Student: The target is a bacterial four helix bundle protein.

Target sequence: MTQKEFSSFKEWGETVPSFLKNSPLWKSKYYRLSMYLYDLVWKDCQNLRKDFRGKAIANQIIRSSGSICANQEEAYGRGVGTRDYIRVIRIALGEARETQGWYFRSHHLLDEKVIKHRTEVLDQVIALLVTNIQNHSNNLATK

Starting minibinder: ERERQRELWREIAAAEVALTEADDEDDDKTYAVVFNRDGTLRGWVELPEGNLTRGFSAADLEAVLAYLRSQ

The predicted pose of the binder on its target:
């Protein structure tokens, strides 16, 4: 029996161990939202894996959602404000859009309310990543 | 206002720093995290407007420049 309750972003954040919050990257809302989304994907994959077609989606969405986080981490490591930073953040943006696609394709197996919620979280991640790219592009455009 | 913002971004770039947005979960305030060209952390600047989805306003950029000049 599956309950439809989901931890809010705020409640989720309060449960995250403090040692994970030490990085300046954790201060970026798009990173925290991406990490929250990954934990939601993790939970949703338990339901998706019950059908062989859902297993195929689970493999893809775990990869794509994890890549949203990993590319933000990699961009940070390449140097905030560089061209490489922007390039890798654009990859994270692409992974966020792909992850929405996998949720859309999951409507045969996941409840509509779940998909709506996950899509709304991804909308926020996408909006913040777009703004982040714009800010850094403005910084580099010194003409 | 777009022209003012472009001029402020030019001044930021001339200071050889990069900015990224940040917020604190506990105080609802937004900040710019200021990095040196080599990627090292320089400091944090509280943003007067701080809209994470609209980007840095002119007032926000002025606050960053004031911080940089005070260093």
């Amino acid at each position: 029996m599956t309950q439809k309750e989901f931890s809010s972003f705020k409640e989720w954040g309060e449960t995250v161990p403090s040692f994970l919050k030490n990085s300046p990257l954790w201060k970026s809302k798009y990173y925290r939202l991406s990490m929250y989304l990954y934990d939601l994907v993790w939970k949703d994959c338990q339901n998706l894996r019950k059908d062989f077609r859902g297993k195929a989606i689970a493999n893809q969405i775990i990869r794509s959602s994890g890549s949203i986080c990993a590319n933000q981490e990699e961009a940070y490591g390449r140097g905030v404000g560089t061209r490489d930073y922007i390039r890798v953040i654009r990859i994270a943006l692409g992974e966020a859009r792909e992850t929405q696609g996998w949720y859309f394709r999951s409507h045969h197996l996941l409840d509509e309310k779940v998909i709506k919620h996950r899509t709304e979280v991804l909308d926020q991640v996408i909006a913040l990543l777009v703004t982040n790219i714009q800010n850094h592009s403005n910084n580099l455009a010194t003409k | 206002e777009r022209e003012r913002q472009r001029e402020l971004w030019r001044e930021i770039a001339a200071a050889e720093v990069a900015l990224t947005e940040a917020d604190d979960e506990d105080d609802d305030k937004t900040y710019a995290v200021v990095f040196n060209r080599d990627g090292t952390l320089r400091g944090w600047v509280e943003l007067p407007e701080g809209n994470l989805t609209r980007g840095f306003s002119a007032a926000d950029l002025e606050a960053v420049l004031a911080y940089l000049r005070s260093q």

Tutor: Every structure and every effect on binding here comes from computational prediction, not from measurement.

Student: The first step is A22E, in the binder's first strand. What happens?

Tutor: A22 rests against target K27. With glutamate there, the design comes out behind in the prediction. No reliable bound arrangement emerges, so the reason is a guess: a longer, charged side chain may fit poorly where the strand runs close to the target.

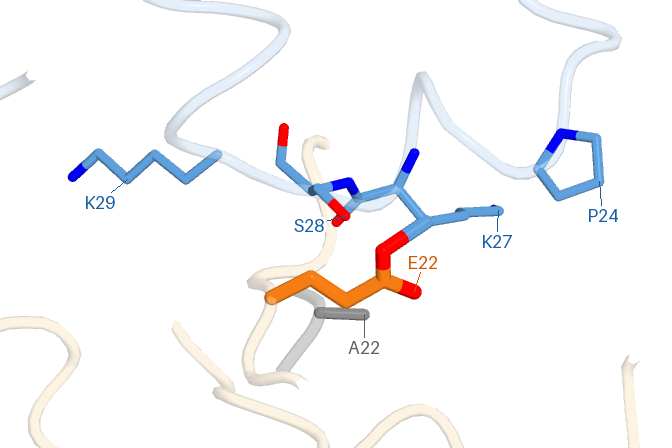
A22E beside target P24, K27, S28 and K29, with the old side chain in gray, the new in orange and target residues in blue. Each close-up shows one of several predicted models, with close polar atoms joined by dashes; some don't hold up in repeat predictions, and the text doesn't count them.

Student: What about W9D together with A18V?

Tutor: W9, in the binder's first helix, lies across target N135, N138 and N139, while A18, in the first strand, touches target V80. The pair is predicted to bind more weakly, and its placement is uncertain. Aspartate probably cannot replace the broad tryptophan ring, but the valine could also be responsible.

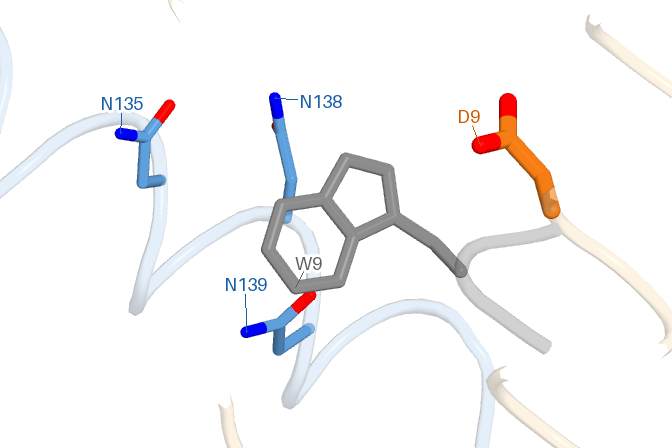
W9D with target N135, N138 and N139.

Student: And L52H, in a binder loop?

Tutor: L52 leans on target K29. The calculation disfavors this edit and leaves the new contacts unresolved. Leucine may suit the hydrocarbon stem of that lysine better than a rigid, more polar ring does.

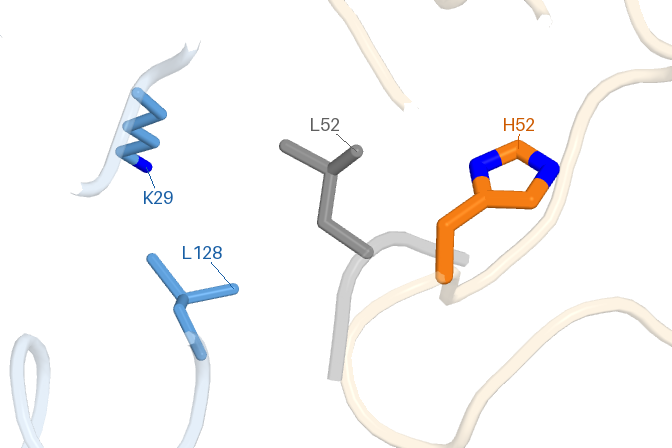
L52H with target K29 and L128.

Student: How does E25H fare?

Tutor: E25, in a binder loop, forms salt bridges with target K21 and R32, lies against R32 and hydrogen bonds to target W26. The histidine variant ranks lower than the start. Its complex is too uncertain to read, but a mostly neutral histidine would be a poor substitute for a negative charge serving two positive partners.

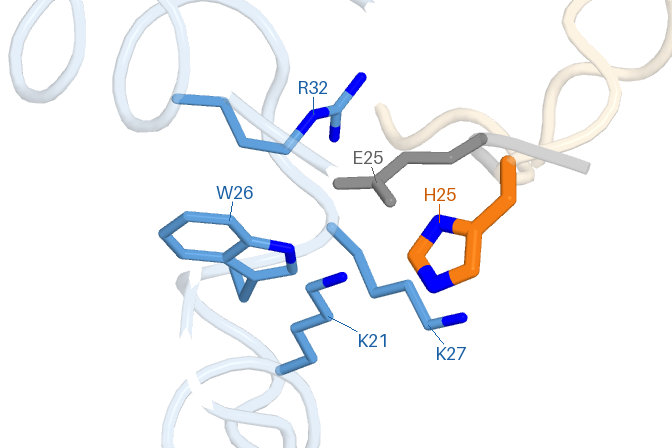
E25H with target K21, W26, K27 and R32.

Student: What does V33Q do in the second strand?

Tutor: V33 has no consistent contact with the target. The edit is predicted to be advantageous, making this the best design so far. Q33 settles against target P24 and hydrogen bonds to its backbone, although binder T20 loses its hydrogen bond to target N132. Glutamine probably helps by reaching farther than valine and offering an amide to the proline's carbonyl oxygen.

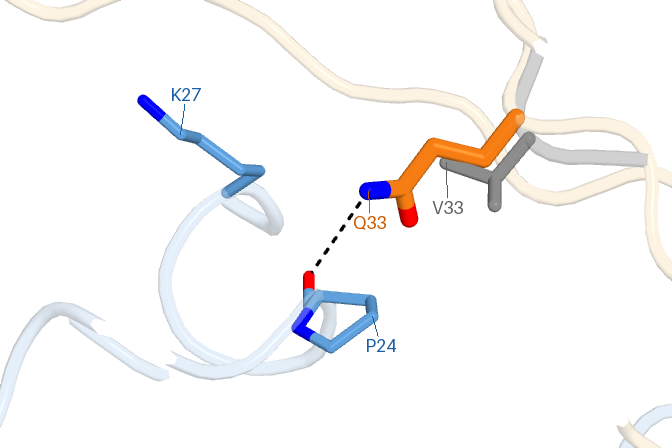
V33Q with target P24 and K27.

Student: With Q33 carried forward, what about L19I in the first strand?

Tutor: L19 hydrogen bonds through its backbone to target H136. Isoleucine is predicted to be tolerated, with no real gain, so leucine stays. I19 only grazes target H136 and N139, while the bond from binder T20 to target N132 returns. These changes may offset each other.

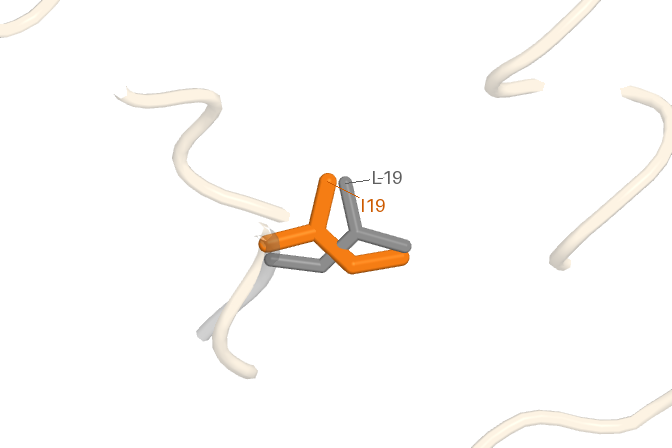
L19I, with no target residue near enough to draw.

Student: Suppose the first helix takes both R10Y and I12W?

Tutor: R10 rests on target T142, and I12 just brushes target N139. This variant comes out far behind in the prediction, without a dependable binding position. Two bulky aromatic rings might crowd the interface or disturb the helix's own packing, but their effects cannot be separated.

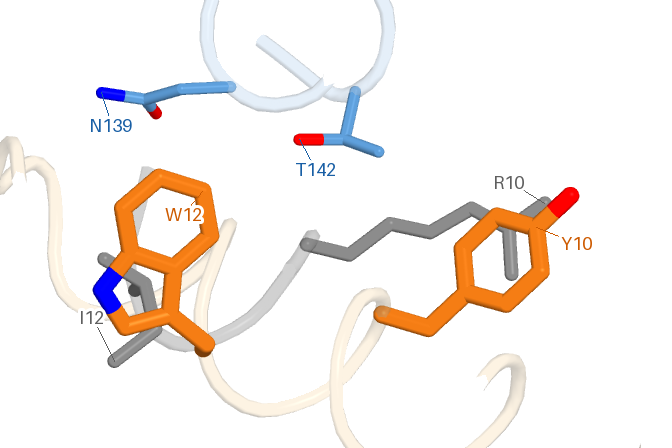
R10Y and I12W with target N139 and T142.

Student: What comes of the loop edit R54L?

Tutor: R54 makes only glancing contact with target T131. The variant ranks about level with the best design so far and is not kept. L54 is just as peripheral. Elsewhere, binder E21 gains a backbone hydrogen bond to target S28, and binder T53 slips off target L128. The arginine's charge seems to matter little.

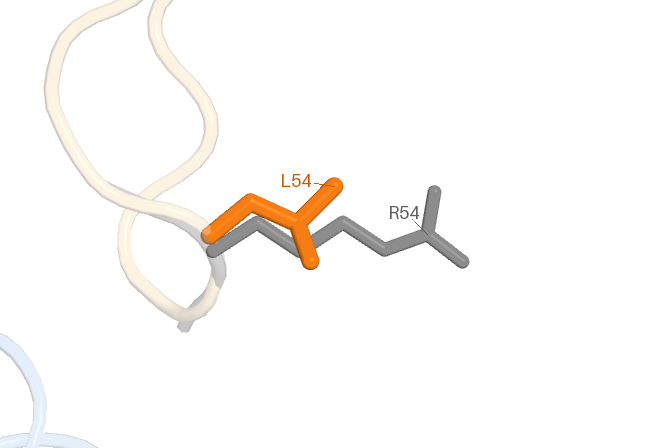
R54L, with no target residue within drawing range.

Student: And A18N combined with F56L?

Tutor: A18 sits against target V80, and F56, in a binder loop, against target N135. Together the edits are predicted to be severely damaging, and no trustworthy complex forms in the model. A polar amide may suit the valine poorly, and leucine lacks phenylalanine's flat face. Either or both could be at fault.

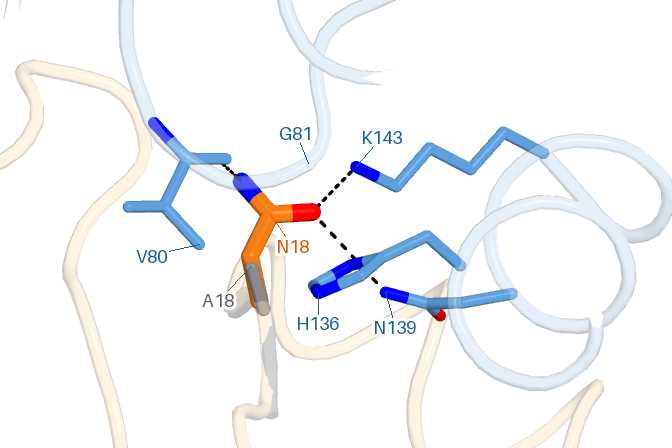
A18N with target V80, G81, H136, N139 and K143.

Student: What if position 56 changes alone, as F56N?

Tutor: That replaces the ring lying on target N135 with a small amide. The design is predicted to bind much more weakly, and its contacts cannot be assigned. This step shows that position 56 matters in its own right, perhaps because the ring both covers the target helix and supports the binder's loop.

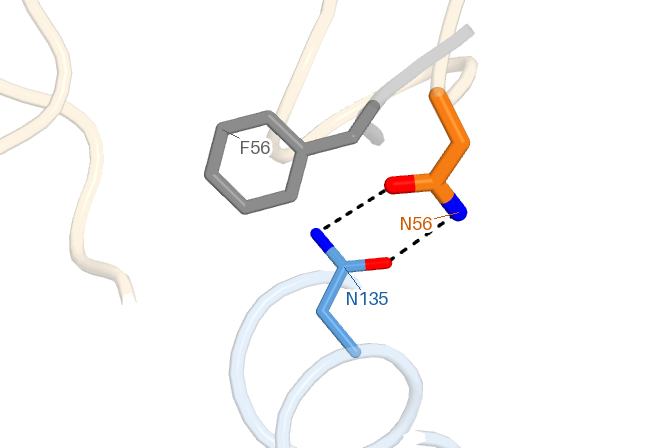
F56N with target N135.

Student: Back at position 54, how does R54P do?

Tutor: The original arginine, again, hardly reaches target T131. Proline ranks far lower, with no settled placement on the target. Since leucine is tolerated, losing arginine is an unlikely explanation. Proline restricts the backbone and removes its amide hydrogen, which may distort the loop carrying binder L52, T53 and F56.

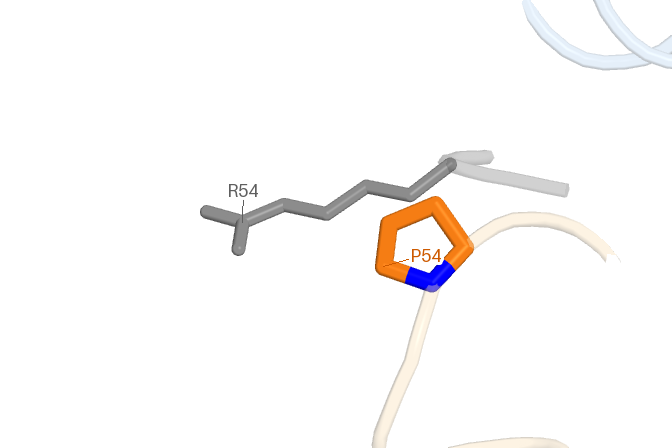
R54P, with no target residue close enough to show.

Student: What about L19H?

Tutor: This is the leucine whose backbone bonds to target H136. The calculation strongly disfavors histidine and gives no clear picture of the complex. Given that isoleucine is tolerated, the position probably needs an aliphatic side chain, and a polar ring may be hard to accommodate.

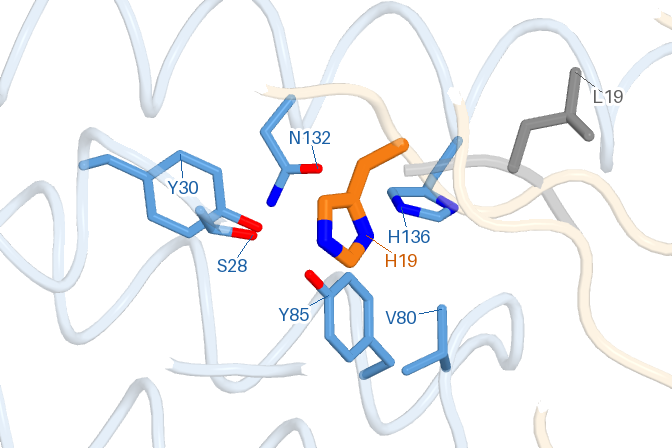
L19H laid onto the earlier design's pose, with target S28, Y30, V80, Y85, N132 and H136.

Student: In the third strand, what does W44E do?

Tutor: W44 lies against target K27. The glutamate variant is predicted to bind more tightly and becomes the best design so far. E44 still touches K27 and adds a salt bridge to it, while binder E25 loses its bridge to target R32. Pairing with the lysine's charge appears to be worth more than covering it with a large ring.

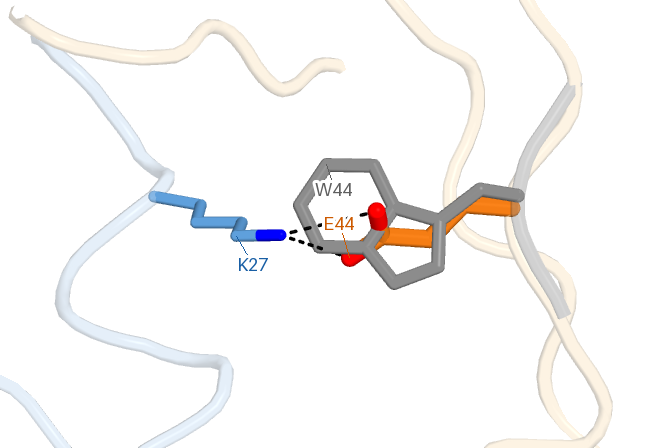
W44E with target K27.

Student: With Q33 and E44 in place, how does A18G compare?

Tutor: Alanine's methyl group meets target V80. Glycine comes out behind in the prediction. G18 only skims target V80 and G81, so the likely cost is the loss of a small hydrophobic contact, possibly along with a more flexible strand.

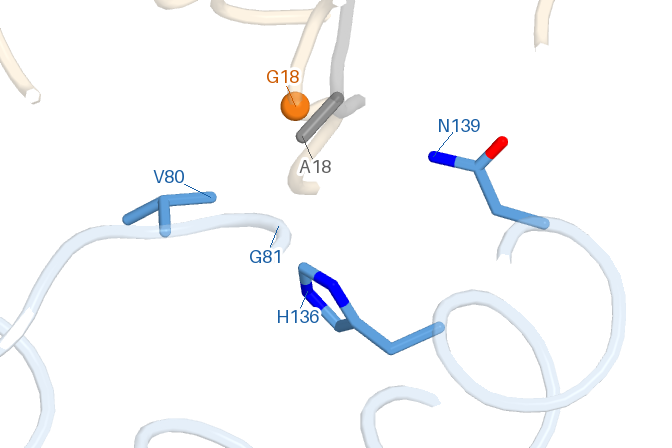
A18G with target V80, G81, H136 and N139.

Student: And A22I?

Tutor: A22 is tucked against target K27. Isoleucine ranks lower. It keeps that contact, and binder E25 regains target R32, but E25 loses its bridge to target K21 and binder Q33 no longer rests on target P24. The added bulk may shift its neighbors. As glutamate is also disfavored here, small size seems to be what counts.

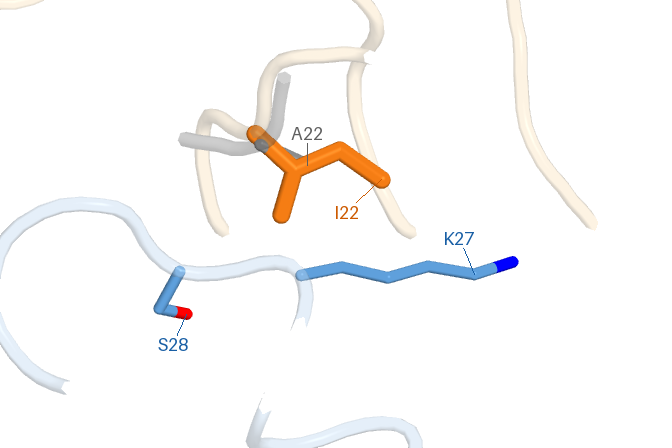
A22I with target K27 and S28.

Student: What happens with F35A, in the second strand?

Tutor: F35 nestles against target Y76 and V80. The edit is predicted to be highly damaging. A35 has no lasting target contact, binder L41 comes away from target P24, and binder R37 ends up near the likewise positive target K143. The bridge from E25 to target R32 returns, but apparently cannot make up for uncovering the hydrophobic patch.

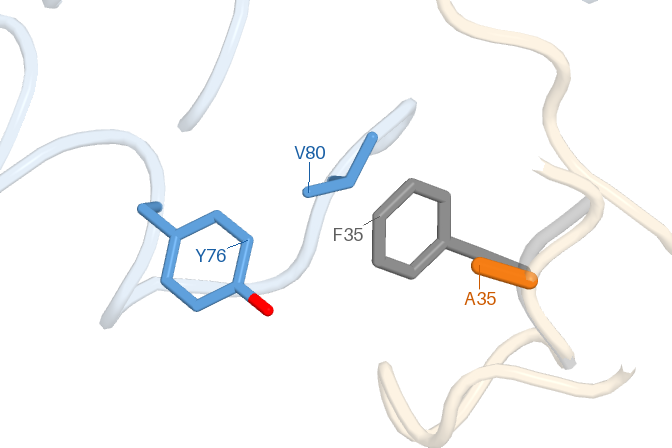
F35A with target Y76 and V80.

Student: How about R6Q, in the first helix?

Tutor: R6 has only a faint contact with target T142. The prediction is essentially unchanged, so arginine stays. Q6 touches T142 just as lightly, and binder E25 regains its bridge to target R32. The position probably lies too far toward the rim for this swap to matter.

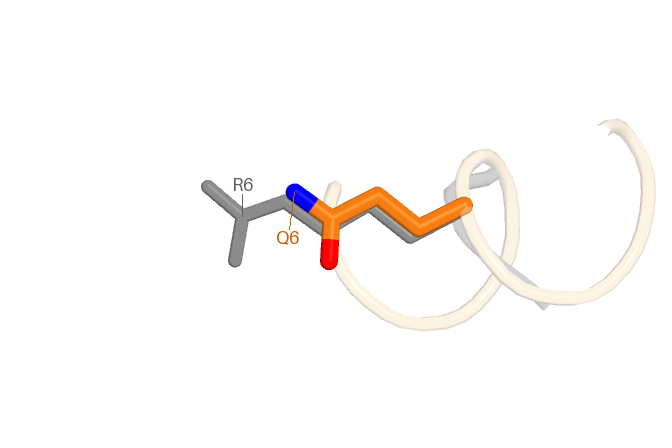
R6Q, with no target residue near enough to appear.

Student: What do the loop edits T53Y and G55N do together?

Tutor: T53 touches target L128 and makes a backbone hydrogen bond to target T131, while G55 scarcely meets target T131 and N135. The pair is favored by the calculation and is kept. Y53 retains the threonine's contacts, extends onto target A127 and hydrogen bonds to target Q124. N55 rests against target Q134. Binder F56 also gains a backbone hydrogen bond to target N135, and E25 bridges to target R32 again. Broader coverage of the target helix is the likely benefit, though neither edit can be credited alone.

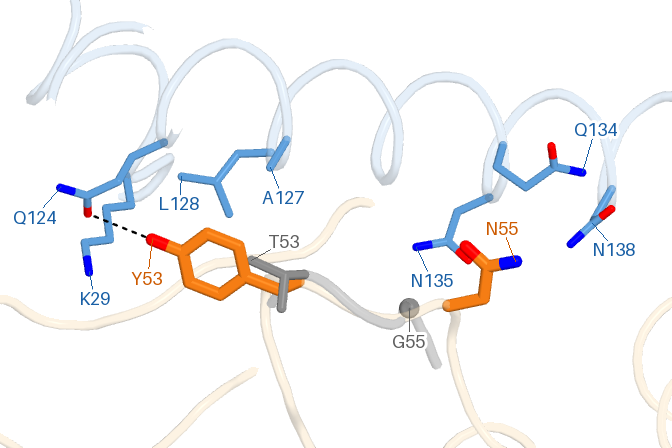
T53Y and G55N with target K29, Q124, A127, L128, Q134, N135 and N138.

Student: Which design is best overall?

Tutor: The one carrying V33Q, W44E, T53Y and G55N. It ranks far higher than the start, and its interface is predicted with confidence.

Its sequence is: ERERQRELWREIAAAEVALTEADDEDDDKTYAQVFNRDGTLRGEVELPEGNLYRNFSAADLEAVLAYLRSQ

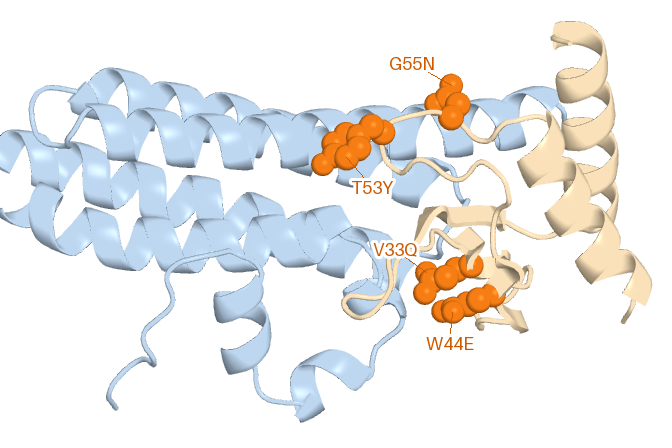
The whole final complex, with the target in pale blue, the binder in pale orange and side chains that differ from the start as orange spheres.

Student: So what does this target want from a binder?

Tutor: The predictions favor aromatic rings at binder positions 35 and 56, the first against target Y76 and V80 and the second against target N135. Along the first strand, they prefer alanine at 18 and 22 and an aliphatic side chain at 19. Binder W9 covers target N138 and N139, though its contribution is never isolated.

The target's basic patch suits acidic partners: binder E25 for K21 and R32, binder D23 for R32, and binder E44 for K27. Reaching additional surface is also favored, with glutamine at 33 bonding to the backbone of target P24, and tyrosine at 53 with asparagine at 55 jointly spanning the target helix from Q124 to Q134.

The calculations argue against trading F35 or F56 for small residues, enlarging A22, reducing A18 to glycine, putting histidine at 19, 25 or 52, or adding large rings at 10 and 12 together. Binder positions 6 and 54 allow some freedom, but proline at 54 is strongly disfavored, which suggests that a residue with little target contact can still shape the loop that presents its neighbors.